The target is a DUF4404 family protein from Alcaligenaceae, possibly a single domain of it.

Target sequence: MTIVKSDGGIVDACAEQAALLSKRAHKEALSGAALDAEVAALLDGFRQQIGRSGSDVEPEDVTRKLATRLRLYADTLYDEMPEAKEVLLRLAEGVERQEA

Starting nanobody, numbered sequentially along the chain: QVQLVESGGGLVQAGGSLRLSCAASGSFFRILGMGWYRQAPGKQRELVAVIDDDGSPLYADSVEGRSTISSDNAKNTVYLQLSSLKPEDTAVYYCNAKVGFSRGSSGYDTYWGQGTQVTVSS

All structures and binding effects described here are computed predictions rather than measurements.

The first step, D52→N/S106→R, gives a large predicted loss relative to the starting nanobody, the initial parent sequence. In the parent, CDR2 residue D52 forms a salt bridge with target R69, while CDR3 residue S106 rests on target A67 and T68 and hydrogen-bonds to R71 and E96. The variant cannot be placed reliably, so its contacts are unknown.

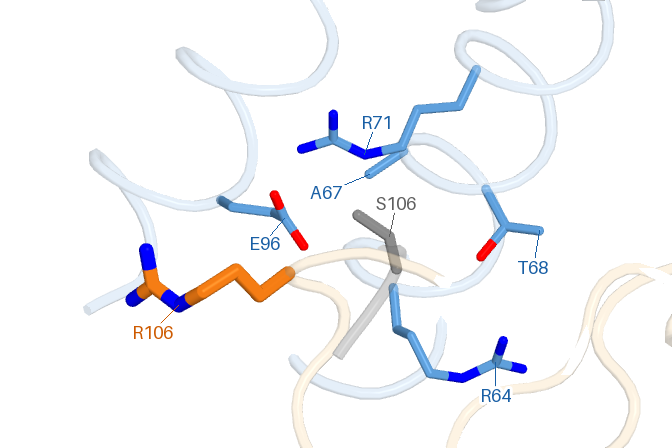
S106→R overlaid on the parent pose near target T68, R71 and E96, with the old side chain gray, the new one orange and target residues blue. Dashes in these pictures mark polar contacts in a single prediction; the text counts only contacts that most of the models share.

With L58→Y/K98→L, predicted binding is greatly reduced. The parent's L58, in CDR2, lies against target Y73 and L77, and its K98, in CDR3, against target L72. Again no dependable pose emerges, and the two edits cannot be separated.

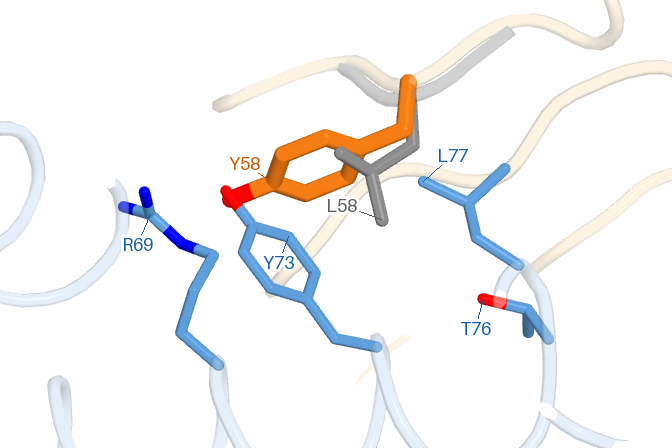
L58→Y overlaid on the parent pose, with target R69, Y73, T76 and L77.

D53→E/L58→I is predicted to strengthen binding, and both edits enter the parent sequence. In CDR2, E53 keeps the salt bridge to target R64, and I58 still contacts target Y73 and L77. A longer acid or a differently branched hydrophobe may fit better, but the unchanged partners leave the cause open.

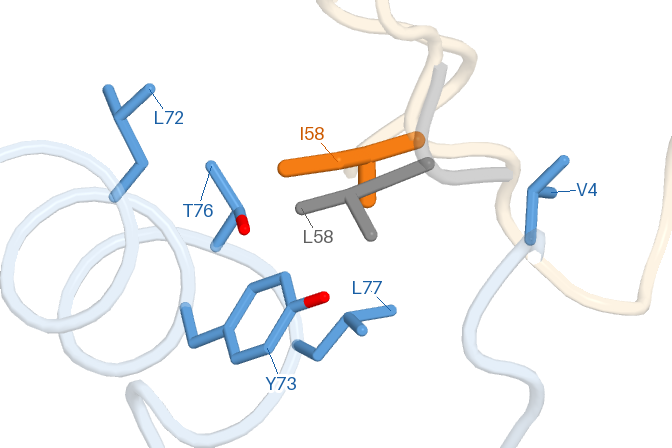
L58→I beside target L72, Y73, T76 and L77.

Predicted affinity increases with S56→Y, which is carried forward. The CDR2 serine hydrogen-bonds to target R69, whereas the tyrosine packs against R69 and hydrogen-bonds to target Y73. Its ring probably covers more surface while still offering a hydroxyl.

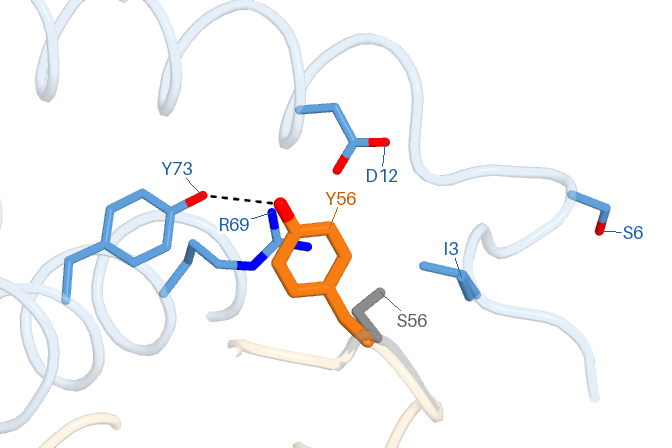
S56→Y with target D12, R69 and Y73.

P57→L/G104→S brings a predicted loss. In CDR2, P57 has no stable partner and L57 only grazes target I3 and V4. CDR3 position 104 stays marginal to target R64. Binder V50 loses its packing on target T76, possibly because replacing proline or glycine alters a loop's shape.

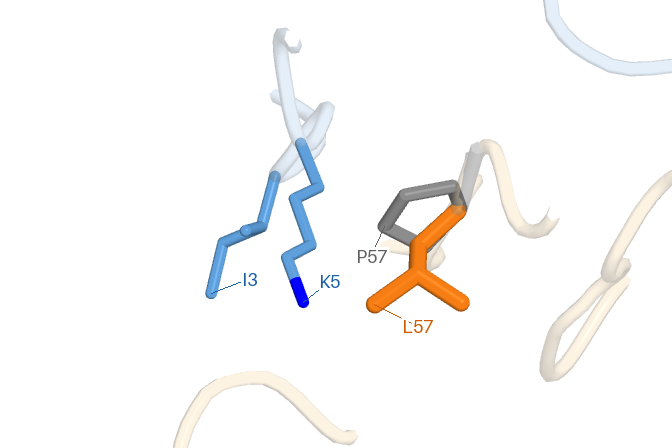
P57→L near target I3 and K5.

After Y56→R/G107→R, predicted binding is essentially unchanged, and the parent stays. R56 trades the tyrosine's contacts for a salt bridge with target D12, but sits near the positive R69. In CDR3, R107 packs against target R71, which glycine hardly reaches, again bringing like charges together. The added contacts and the repulsion may cancel.

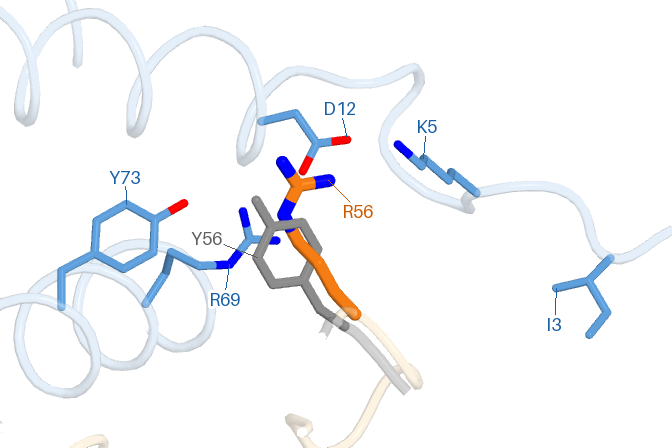
Y56→R among target D12, R69 and Y73.

D54→E/I58→S is predicted to weaken binding. CDR2 residue E54 preserves the salt bridge to target K65, but S58 scarcely reaches target Y73 and L77. Hydrogen bonds from binder Y56 to target Y73 and from framework Y37 to the backbone of target D75 disappear. Lost hydrophobic cover at 58 is the likelier cause, though it is not isolated.

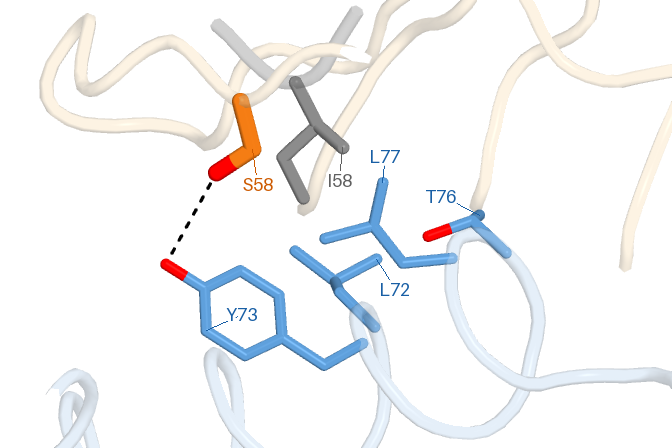
I58→S facing target Y73, T76 and L77.

For E53→W/I58→Y, predicted affinity decreases sharply. W53 gives up the salt bridge to target R64 and finds no lasting partner. Y58 retains target Y73 and L77 and adds a hydrogen bond to R69, yet binder D54 loses its bridge to target K65 and binder Y56 its bond to Y73. The larger ring may disturb its CDR2 neighbors.

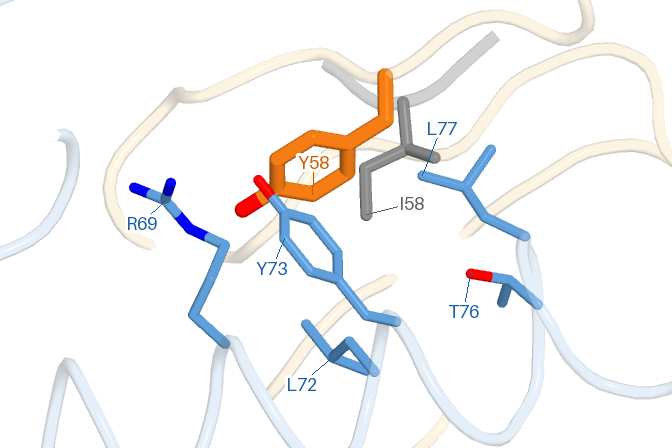
I58→Y with target R69, Y73 and L77.

The step E53→R/P57→I yields a predicted loss. R53 makes no stable contact, as might be expected when a positive residue replaces the partner of target R64. I57 packs on target V4 and forms a backbone hydrogen bond with it. The pose moves, with binder D54 picking up R64 and CDR1 residue L32 leaving target T68.

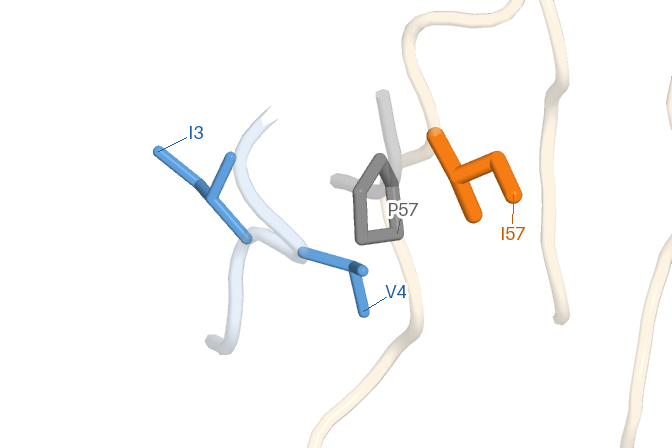
P57→I next to target I3 and V4.

Predicted binding is reduced by S106→I alone. Isoleucine touches target E96 but loses serine's hydrogen bonds to R71 and E96 and its fit against A67 and T68. The site appears to suit a small polar side chain.

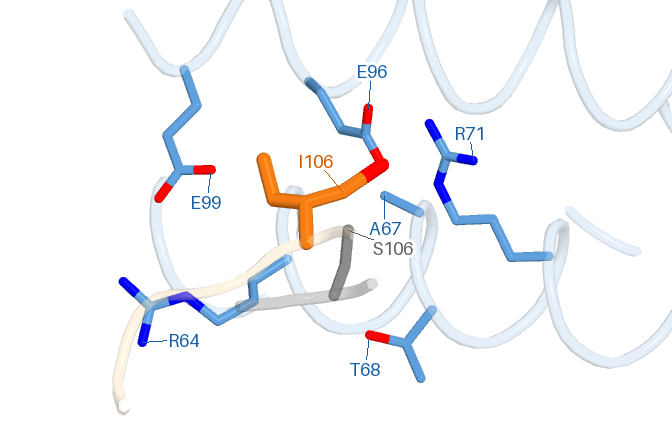
S106→I with target A67, T68, R71 and E96.

V50→P/Y56→S produces a large predicted loss. P50, in CDR2, still contacts target T76, but S56 leaves target R69 and Y73 and merely brushes K5. The binder shifts and loses the bond from its Y37 to target D75. Proline may distort the strand, compounding the removal of the ring.

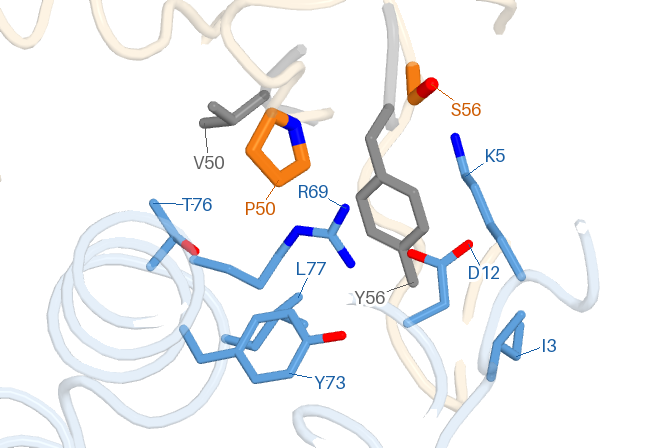
V50→P/Y56→S with target K5, R69, Y73 and T76.

With D52→N on its own, predicted affinity decreases. In this parent's model D52 only skirts target R69 and L72, and N52 keeps just the faint L72 contact. Binder Y37 also loses its bond to target D75. The residues are similar in size, which suggests that negative charge near R69 matters even without a close salt bridge.

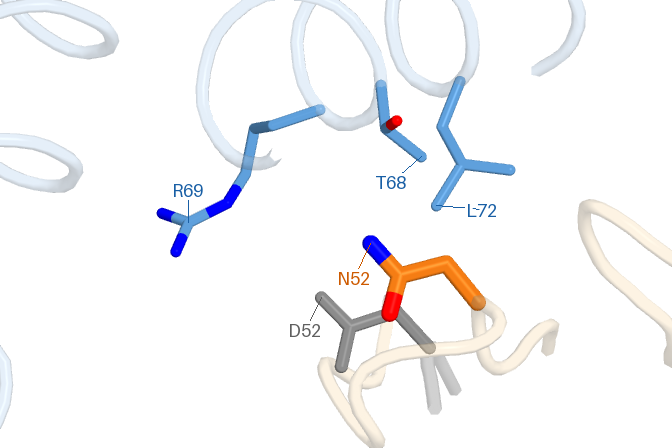
D52→N near target T68, R69 and L72.

I58→E is predicted to weaken binding severely. Glutamate abandons target Y73 and L77, the pose changes, and binder Y37, V50 and Y56 lose interactions with target D75, T76 and Y73, respectively. Burying a charge against this hydrophobic patch is probably too costly.

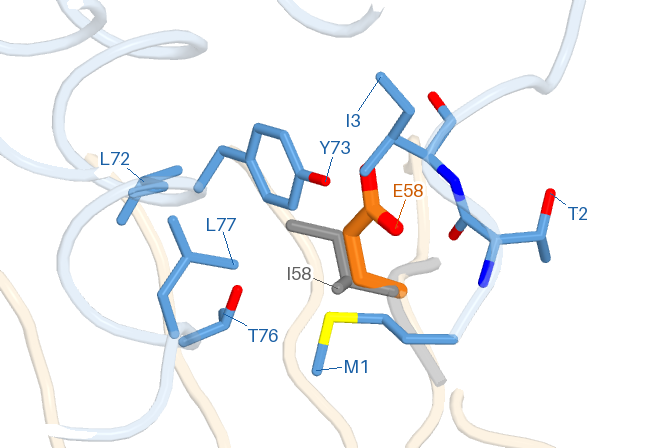
I58→E with target L72, Y73, T76 and L77.

Y56→L/Y108→W leaves predicted binding about the same and is not adopted. L56 still packs on target R69, and W108, in CDR3, on target R71, L72 and D75. The tyrosines' hydrogen bonds to target Y73, D75 and the R71 backbone vanish, while binder K98 gains a salt bridge to D75. Retained bulk and the new bridge may compensate.

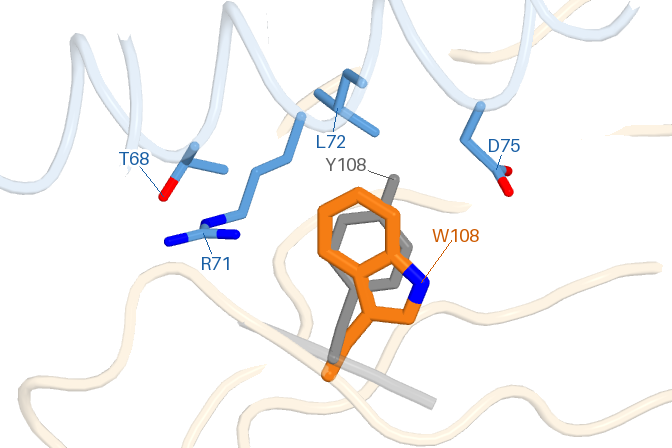
Y108→W against target R71, L72 and D75.

Y59→L/G107→R gives a predicted gain and becomes the parent sequence. Position 59, following I58, only grazes target L77 with either residue, whereas R107 adds packing against target R71. Arginines can stack despite their charge, which may explain the gain, but neither edit is tested alone.

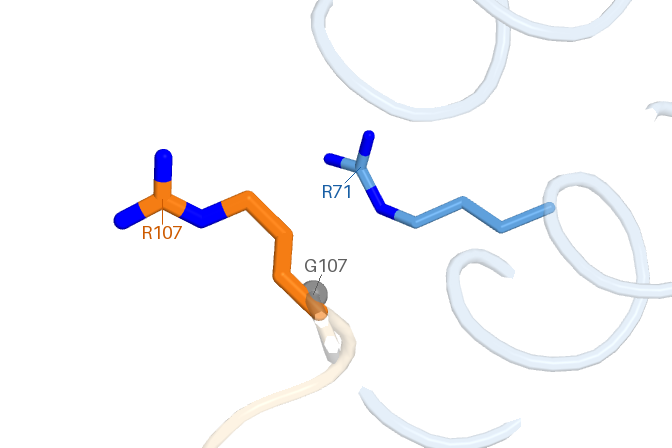
G107→R beside target R71.

When S106→R is made singly, predicted binding is reduced. Arginine forms a salt bridge with target E96, but approaches the positive R71 and forfeits serine's fit against target A67 and T68. Binder D54 switches from target K65 to R64, and binder Y56 leaves target Y73. The new bridge apparently cannot offset this rearrangement.

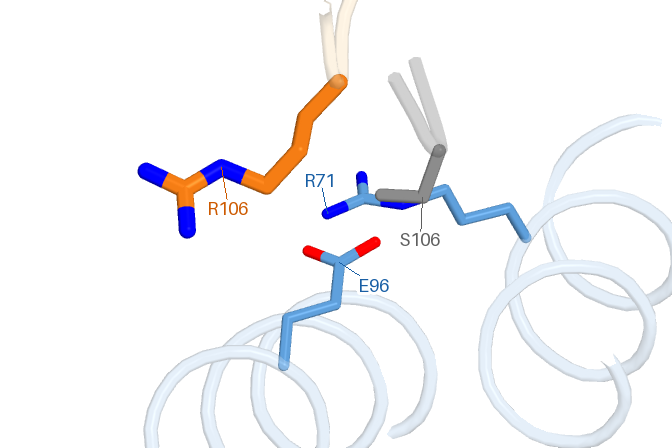
S106→R near target R71 and E96, with the parent overlaid on the variant's pose.

E53→D/Y56→S, which restores two starting residues, results in a predicted loss. D53 still pairs with target R64, while S56 hydrogen-bonds to target R69 but gives up tyrosine's contact with Y73. This agrees with the earlier predicted gain from S56→Y, although D53 may contribute.

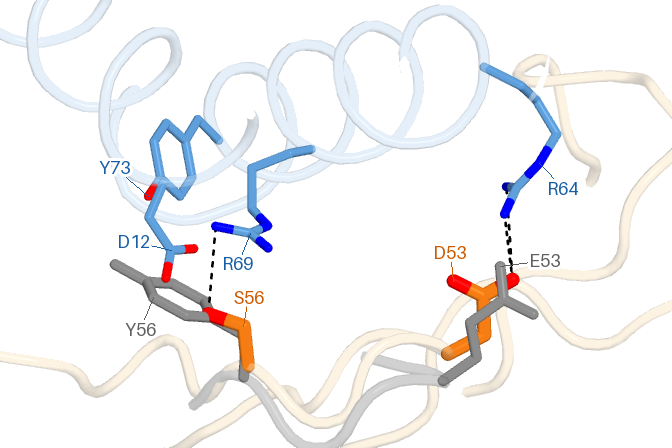
E53→D/Y56→S with target R64, R69 and Y73.

Predicted affinity decreases with S106→W. Tryptophan spreads over target R64, A67, E96 and E99 without serine's hydrogen bonds, and binder R107 and Y108 lose packing on target R71 and L72, respectively. As with isoleucine and arginine, the side chain seems too large for the site.

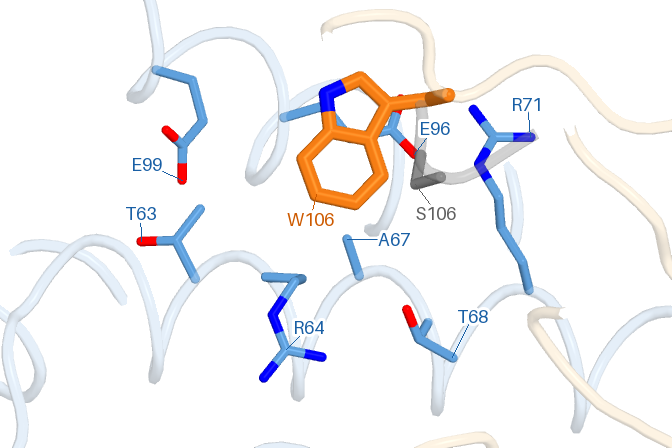
S106→W near target R64, A67, E96 and E99, with the parent overlaid on the variant's pose.

For D52→W/E53→K, predicted binding is strongly reduced. The edits remove the acids that pair with target R69 and R64, putting bulk and positive charge in their place. No reliable pose is obtained, so a clash or repulsion can only be inferred.

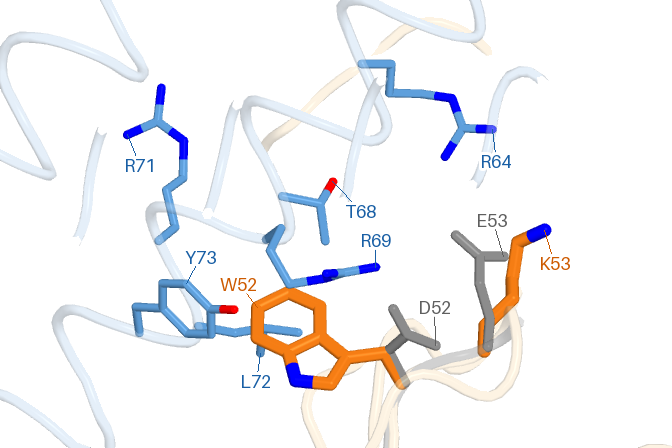
D52→W/E53→K overlaid on the parent pose, with target R64, T68 and R69.

The best design carries D53→E/S56→Y/L58→I/Y59→L/G107→R. It has a confidently modelled interface and a large predicted gain over the starting nanobody.

Final sequence: QVQLVESGGGLVQAGGSLRLSCAASGSFFRILGMGWYRQAPGKQRELVAVIDEDGYPILADSVEGRSTISSDNAKNTVYLQLSSLKPEDTAVYYCNAKVGFSRGSSRYDTYWGQGTQVTVSS

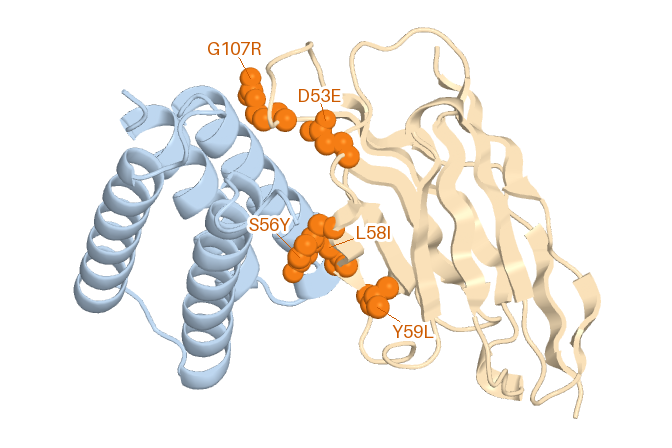
The final complex, with the target pale blue, the binder pale orange and side chains that differ from the start as orange spheres.

The predictions favor a binder that follows the target's helical surface from R64 to L77. Acidic binder residues at 52, 53 and 54 meet target R69, R64 and K65. An aliphatic residue at 58, preferably isoleucine in the combinations tried, covers target Y73 and L77, and a large residue at 56, such as tyrosine, lies against R69. In CDR3, serine at 106 bonds to target R71 and E96, an aromatic residue at 108 covers R71, L72 and D75, and arginine at 107 is favored alongside leucine at 59. Binder L32, Y37, L47, V50 and K98 supply supporting contacts.

The predictions disfavor removing the negative charge at 52, placing an acid at 58 and enlarging 106. Serine or tyrosine at 58, basic or bulky residues at 53, proline at 50 and replacement of P57 also accompany predicted losses, though only in paired edits. New contacts are a poor trade when they displace the established ones.